# Shaping a minibinder for a SAR116 metallo-beta-lactamase domain

The target is a metallo-beta-lactamase domain-containing protein from the SAR116 cluster.

Target sequence: MAVKNSMARQGQLSWLKLQHPGGCYGYRIDAGGKRFCYLTDNEYDQGQFAQLVDFTAGADLVIWDGMFTNDEQASKAGWGHSSIEQGIDFYQNTDIKRLMITHHAPFRHDDMLAKLEKKLPQGMIFAKDQLRIML

Starting minibinder: MSERQLSILIRILAGIVDPPAYGPFSEEEEMEIFREVLKEFGVPPEMAEEIIANQKRRIRERREEAARQ

The predicted pose of the binder on its target:
Amino acid sequence: MAVKNSMARQGQLSWLKLQHPGGCYGYRIDAGGKRFCYLTDNEYDQGQFAQLVDFTAGADLVIWDGMFTNDEQASKAGWGHSSIEQGIDFYQNTDIKRLMITHHAPFRHDDMLAKLEKKLPQGMIFAKDQLRIML
Amino acid sequence: MSERQLSILIRILAGIVDPPAYGPFSEEEEMEIFREVLKEFGVPPEMAEEIIANQKRRIRERREEAARQ
């Protein structure tokens, strides 16, 4: 009796609509016993918390849109991006294993990123010049 | 799904530009592989095309941002 292996049948892709001008999707990949979530191009608010907690439950890695700090975000309503601090709060109040902040604002220099990185919880990192995902 | 297919899926969903480090395929070939992977996941054709269009837009926007440096 031959055992047939279907890697595609062991994987699952899920998606939900995010808050972004023109519309955008967040994605969840379940494959190989790992869960990976992309939440870029989302303007996060607390009204999304319950839905996003469900979407990211048990995730090994979440990609977060931390284009702004909270202070910067006050003048950027409607741009369709989130803050670094929102990502920290989300990470600390969920069971996700790692959260990577990406989509940095063009004006955010390397020395500013280094200072902000010192404030990140263990399990969070900033994406570098070349994105590399180790799952 | 193969490791190669998973790598392509992750990169396209993340909007990674200039991905030569991950394989020998052209962008057109990678997008066709992405379409096949969406089909294998059971994504309806209309939704698959919407996802593809969205990811092409994300990649283009990221390239334009990088080029403005």
């Amino acid at each position: 009796m031959a055992v047939k292996n279907s890697m595609a049948r062991q994987g699952q892709l899920s998606w939900l609509k995010l808050q972004h001008p023109g519309g955008c999707y967040g994605y969840r990949i379940d494959a190989g016993g790992k869960r990976f979530c992309y939440l870029t191009d989302n303007e996060y608010d607390q009204g999304q918390f319950a839905q996003l907690v469900d979407f990211t439950a048990g995730a090994d890695l979440v990609i977060w849109d931390g284009m702004f700090t909270n202070d910067e975000q006050a003048s950027k309503a409607g741009w369709g991006h989130s803050s670094i601090e929102q990502g920290i709060d989300f990470y600390q109040n969920t069971d996700i294993k790692r959260l990577m902040i990406t989509h940095h604002a063009p004006f955010r220099h390397d020395d500013m990123l280094a200072k902000l990185e010192k404030k990140l919880p263990q399990g969070m990192i900033f994406a570098k010049d070349q994105l590399r995902i180790m799952l | 799904m193969s490791e190669r297919q998973l790598s392509i899926l992750i990169r396209i969903l993340a909007g990674i530009v200039d991905p030569p480090a991950y394989g020998p395929f052209s962008e057109e070939e990678e997008m066709e592989i992405f379409r096949e992977v969406l089909k294998e996941f059971g994504v309806p054709p209309e939704m698959a095309e919407e996802i593809i269009a969205n990811q092409k837009r994300r990649i283009r926007e990221r390239r334009e941002e990088a080029a403005r440096q």

Every structure and outcome described here is a model's prediction rather than a laboratory measurement.

## Helix 3 and the target's D41

Candidate 1 makes the mutations S2I, M47Y and R62L, and what they do, basically, is reduce predicted binding. In the starting design, binder R62 forms a salt bridge with target D41 and rests against target H103. Binder M47 lies against the target's W15 and Y25, while binder S2 has no lasting contact. After the mutations, the model cannot place the binder reliably. Losing the charge pair is a plausible cause, though the other changes may contribute. The starting design remains the template, the best design so far, on which each new candidate is built.

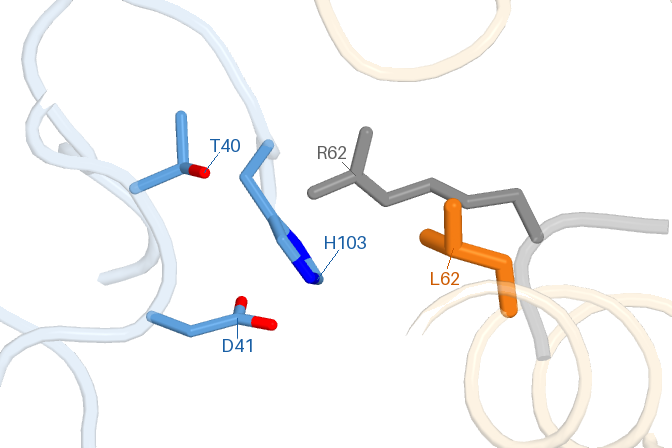
R62L beside target T40, D41 and H103, with the old side chain in gray, the new one in orange and target residues in blue. Only one of the repeated predictions is pictured each time, with dashes for its possible hydrogen bonds; some don't hold up in repeat predictions, and the text doesn't count them.

With L9E and R62Q in candidate 2, the binder's predicted affinity falls. Binder L9, on helix 1, normally meets target I29, a hydrophobic partner ill suited to glutamate. Glutamine at 62 can form hydrogen bonds but has no positive charge to offer target D41. The new pose is too uncertain to check either explanation, and the template stays.

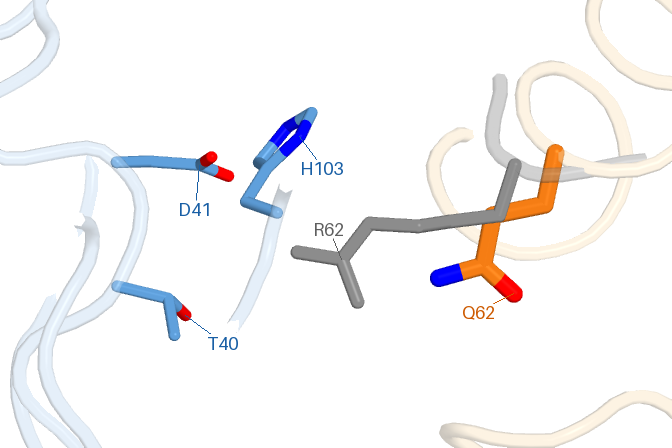
R62Q near target T40, D41 and H103, with the variant laid onto the earlier pose.

For modelled binding, candidate 3's combination of L9E, E40R and M47L is detrimental. Binder E40 only grazes target A8 in the template, and leucine keeps position 47 hydrophobic, so the charge introduced near target I29 is a natural suspect. Even with binder R62 intact, no dependable pose emerges, and the mutations are dropped.

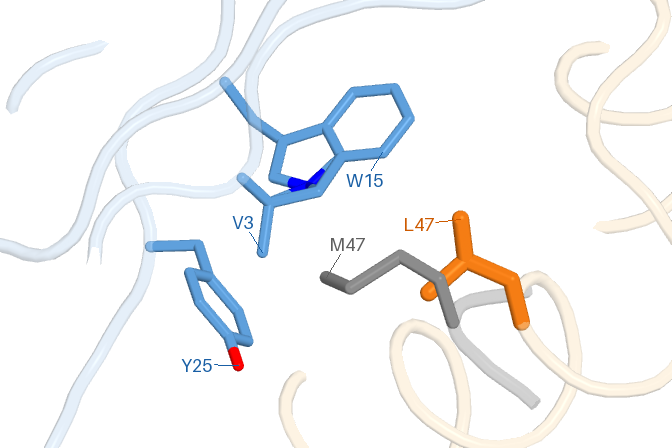
M47L with target V3, W15 and Y25.

Candidate 4, the I16L and R62K variant, is expected to bind more weakly than the template. Both swaps are conservative: position 16, which touches target L131, stays hydrophobic, and position 62 stays positive. Yet the binder's placement again becomes uncertain. Perhaps lysine cannot reproduce the reach and hydrogen bonding of arginine, or perhaps the shape of residue 16 matters. Neither mutation is kept.

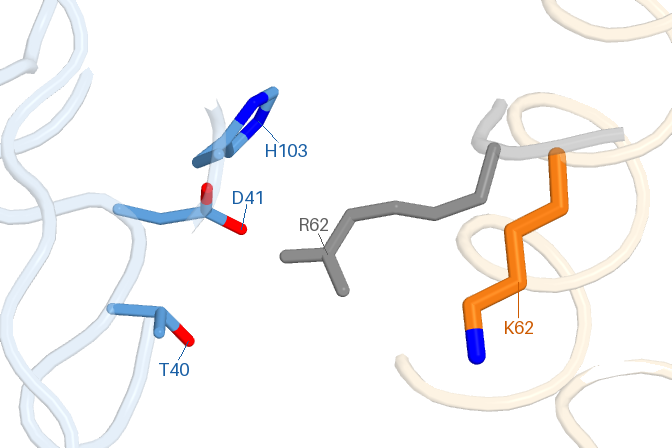
R62K near target T40, D41 and H103, with the variant overlaid on the earlier pose.

Candidate 5 brings L9Q, R57L and R62F, and their net effect is to weaken predicted binding. Binder R57 only brushes target G22 and G23 in the template. The other mutations put a polar group where leucine meets target I29 and remove a charged partner of target D41. Either could explain why the model finds no convincing complex. The template is unchanged.

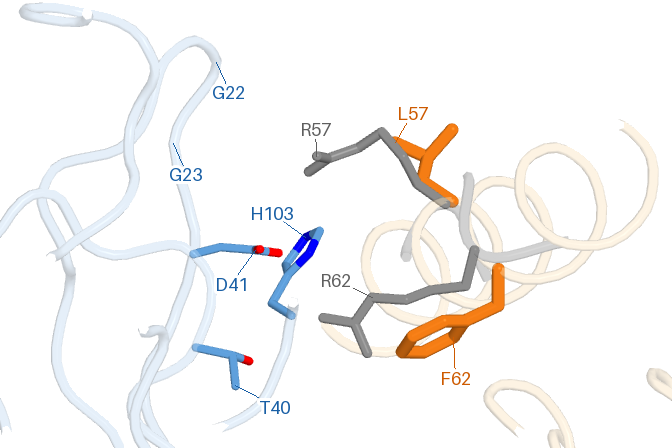
R62F and R57L with target G22, G23, T40, D41 and H103, with the variant laid onto the earlier pose.

With L6Y, R58H and R62V in candidate 6, computed affinity drops. Binder L6 has no consistent partner, but R58 is well connected: it leans on target C24, hydrogen bonds to the backbone of target Y25 and T40, and pairs with target D41. Histidine is shorter and mostly neutral, so together with valine at 62 it probably leaves that aspartate without a positive partner. The pose is unreliable, and the candidate is set aside.

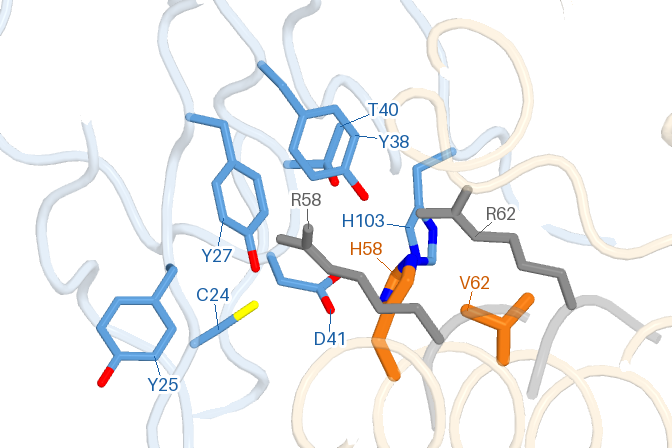
R58H and R62V among target C24, Y25, Y27, Y38, T40, D41 and H103.

## The face of the target's strands

For predicted binding, candidate 7's lone mutation, L9F, is beneficial. The local contacts do not explain why: leucine sits firmly against target I29, whereas phenylalanine only skims target L13 and I29. Elsewhere, binder I16 gains contact with target Q130, and binder N54 meets target C24 and hydrogen bonds to the backbone of target Y25. The larger ring may help by adjusting how the binder sits. This candidate becomes the template.

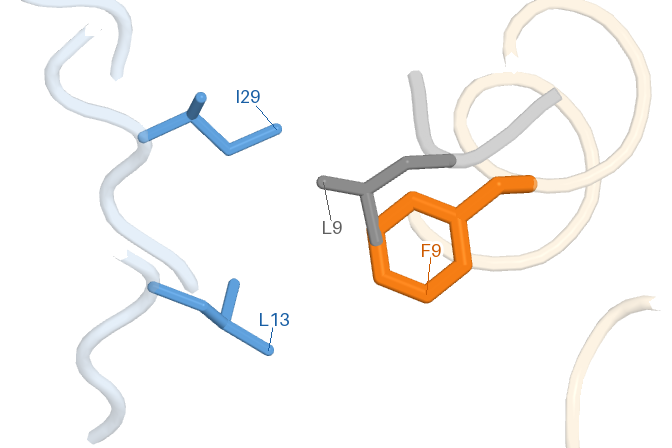
L9F beside target L13 and I29.

Candidate 8, carrying M1L, E50D and I51M, is predicted to bind more strongly than the template. Binder I51 touches target W15 and Y27, and methionine extends that contact to target Y25. A long, flexible side chain plausibly suits this aromatic patch, although its effect is not isolated. Binder D50 preserves the hydrogen bond to target Y25, and L1 only grazes the target. Binder N54 and Q55 lose hydrogen bonds, but all three mutations enter the template.

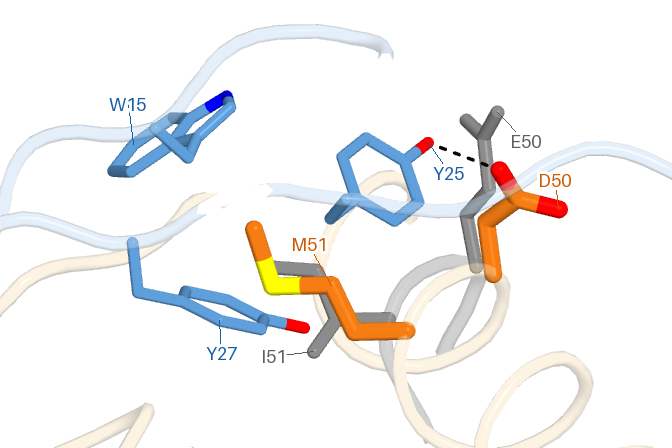
I51M and E50D against target W15, Y25 and Y27.

## The binder's loops and helix 2

What S2Q and Q69W do in candidate 9 is lower predicted binding. At the binder's tail, Q69 touches target P106, and tryptophan adds target W79 and F107. Binder Q2 makes only glancing contact with target Q10. The pose shifts, however, and helix 1 trades contacts, with binder I10 leaving target Y38 and binder A14 losing its backbone hydrogen bond to target T40. Extra contact at the tail may come at the expense of helix 1. The template stands.

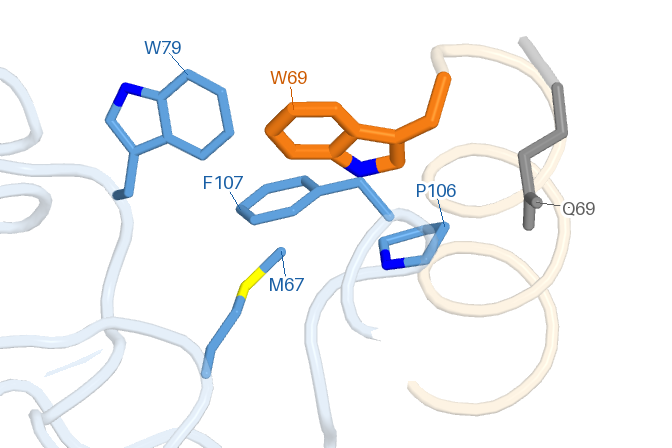
Q69W with target M67, W79, P106 and F107.

With I16Q, A21W and E40N in candidate 10, modelled affinity declines. Binder I16 rests on target Q130 and I133, while the more polar glutamine finds no stable partner. Positions 21 and 40 stay on the fringe of the interface. The binder shifts, and its I10 and A14 both come away from target Y38. Losing a hydrophobic contact in the loop may be responsible, and none of the mutations is kept.

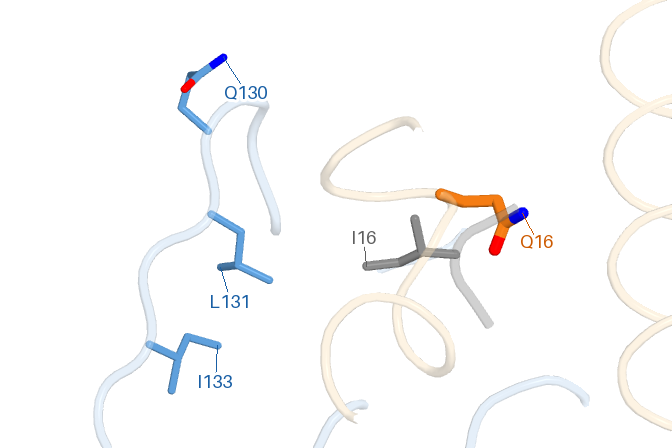
I16Q near target Q130, L131 and I133.

For predicted binding, candidate 11's F41L, P44V and N54L are strongly detrimental. Binder F41 covers target G11, Q12 and L13. Leucine gives up G11, reaches target I29 and forms a backbone hydrogen bond with Q12. Binder residue 44 moves from target W15 to Q10, while residue 54 stays against target Y25. In the shifted pose, helix 1 loses contacts with target I29, Y38 and T40, which may outweigh the gains. The candidate is discarded.

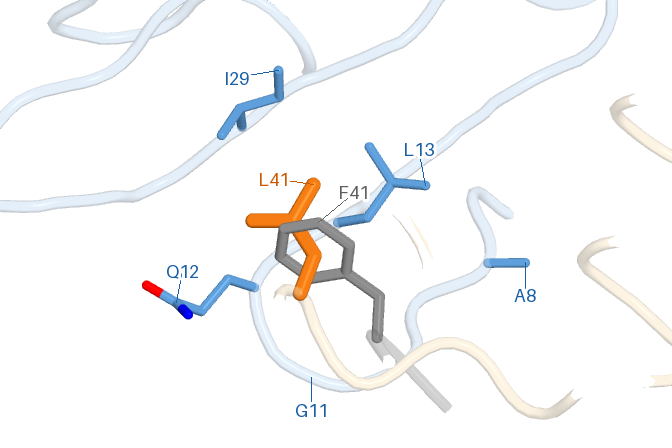
F41L among target A8, G11, Q12, L13 and I29.

## Helix 3 along the target's loops

Candidate 12, the L1S, N54S and R62E variant, is expected to bind less well than the template. Binder S1 has no lasting contact, and S54 adds a hydrogen bond to the backbone of target G23. Binder E62 still reaches target H103, but it places a negative charge beside target D41, where arginine made a salt bridge. Repulsion is a likely reason for the shifted pose and poorer result. The template holds.

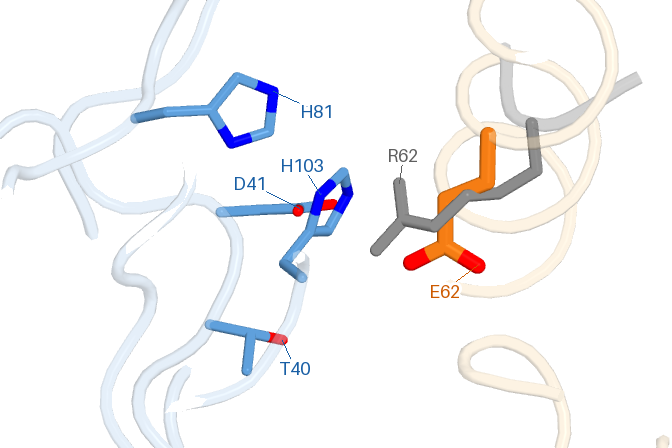
R62E with target T40, D41, H81 and H103.

Candidate 13 introduces A21S, D50N and R57I, and what they do is sharply reduce predicted binding. In the template, binder D50 hydrogen bonds to target Y25, binder R57 bonds to the backbone of target G22 and G23, and binder A21 grazes target L131. None of the replacements holds a contact, and as the pose moves, binder E65 loses its bond to target H103. Isoleucine's side chain cannot hydrogen bond and asparagine is a weaker acceptor than aspartate, so both may loosen helix 3. Nothing is carried forward.

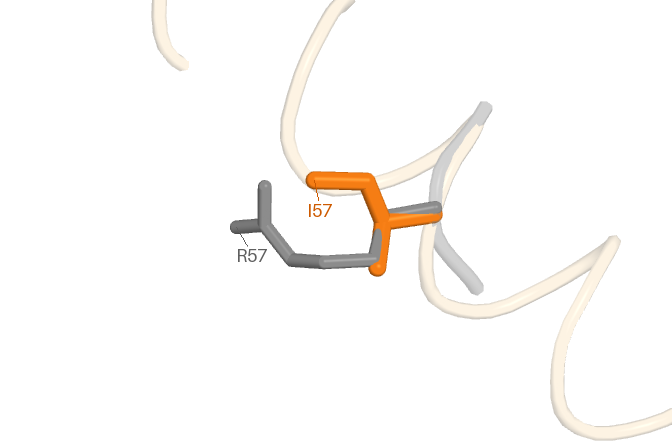
R57I with the old binder laid onto the new pose and no target residue close enough to draw.

## Helix 1, its loop and helix 3

With Q5K, A14L and D18P in candidate 14, predicted affinity rises. Binder A14 touches target Y38 and makes a backbone hydrogen bond to target T40. Leucine loses that bond but spans target Y38, I63 and I133, apparently filling hydrophobic space that alanine cannot. The pose shifts, bringing binder L6 and I10 onto target I29. Binder K5 and P18 have no regular partners, though proline could contribute by stiffening the loop. All three mutations join the template.

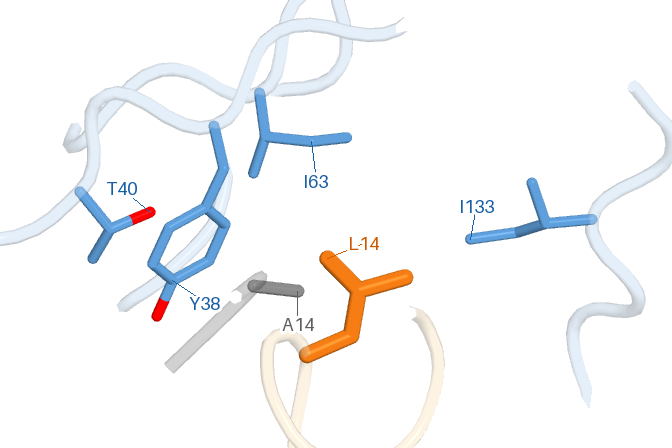
A14L among target Y38, T40, I63 and I133.

For computed binding, candidate 15's single mutation, R62Y, is detrimental. In this template, binder R62 only brushes target Y38, T40, D41 and H103, and tyrosine retains just the faint contact with H103. Arginine therefore seems useful even without a steady salt bridge, perhaps through longer-range attraction to the aspartate. R62 stays.

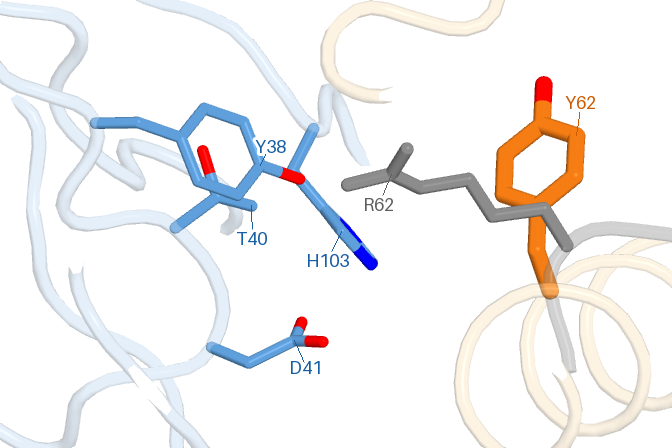
R62Y near target Y38, T40, D41 and H103.

Candidate 16, the R11Y and D50E variant, is predicted to bind more tightly than the template. Binder R11 has no stable contact, whereas tyrosine lies against target I133 and hydrogen bonds to the backbone of target L131 and I133. Nearby, binder I16 and V17 engage target K128 and D129, respectively. Position 50 returns to glutamate and keeps its bond to target Y25. The tyrosine's ring and hydroxyl offer a plausible explanation, but the mutations are tested together, and both are adopted.

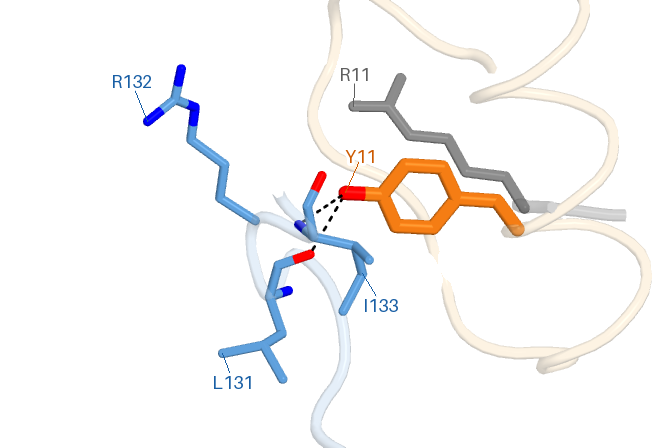
R11Y against target L131, R132 and I133.

Candidate 17 combines V17N, E40F and R57K, which together reduce predicted binding. Binder N17 keeps valine's contacts with target D129 and Q130 and adds a hydrogen bond to D129. Binder F40 finds target A8 and Q10, where glutamate had no partner. Binder K57 bonds to the backbone of target P21 instead of G22 and G23. Giving up arginine's hold on those glycines may be costly, but the contacts do not clearly explain the result. The template is retained.

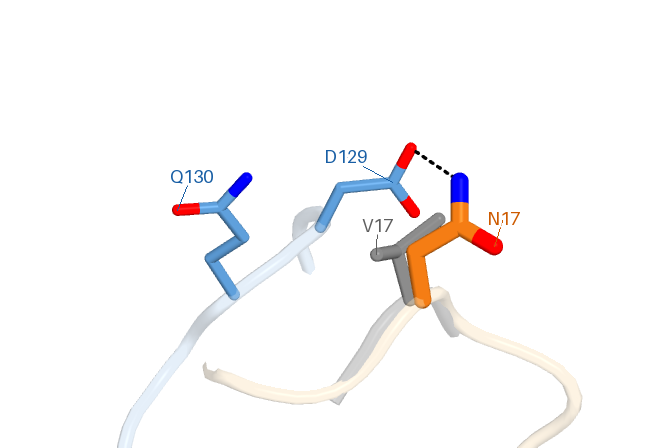
V17N beside target D129 and Q130.

## What this target wants from a binder

The best design is candidate 16, predicted to bind far better than the start. It carries M1L, Q5K, L9F, R11Y, A14L, D18P and I51M.

Final sequence: LSERKLSIFIYILLGIVPPPAYGPFSEEEEMEIFREVLKEFGVPPEMAEEMIANQKRRIRERREEAARQ

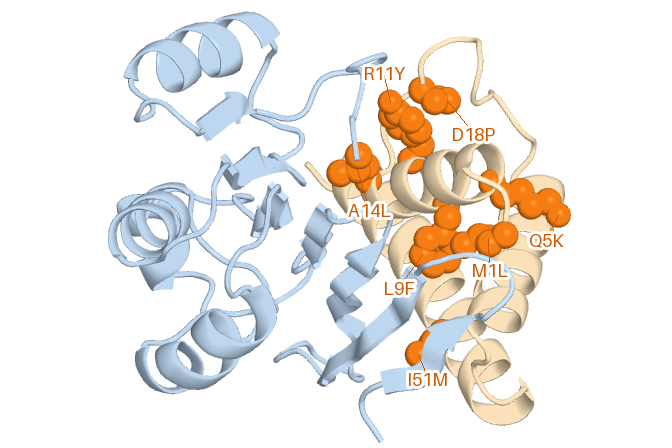
The whole final complex, with the target in pale blue, the binder in pale orange and side chains that differ from the start as orange spheres.

The predictions favor hydrophobic side chains across the target's strands. On helix 1, binder L6 and F9 meet target I29, binder I10 meets target F36, binder L13 covers target Y27 and Y38, and binder L14 reaches target I63 and I133. Binder F41 lies over target G11 to L13, and the flexible binder M47 and M51 fit the aromatic patch around target W15 and Y25. Of the retained mutations, only L9F is tested alone.

Around that core, the favored design forms hydrogen bonds, many to the target's backbone. Binder Y11 and the backbone of V17 hold the target loop from D129 to I133. Binder N54, R57 and R58 follow target G22 to Y25, and either acidic residue at binder position 50 can bond to target Y25. Arginines at binder positions 58 and 62 pair with target D41.

The predictions argue against replacing binder R62: every candidate that does so fares worse, even with lysine, although only R62Y isolates the effect. With less certainty, since the mutations come in groups, they also disfavor polar residues at binder positions 9 and 16, and giving up F41, R57 or R58. New contacts at the edge of the interface appear to be a poor trade when they come with a looser fit of helix 1 on the target's strands.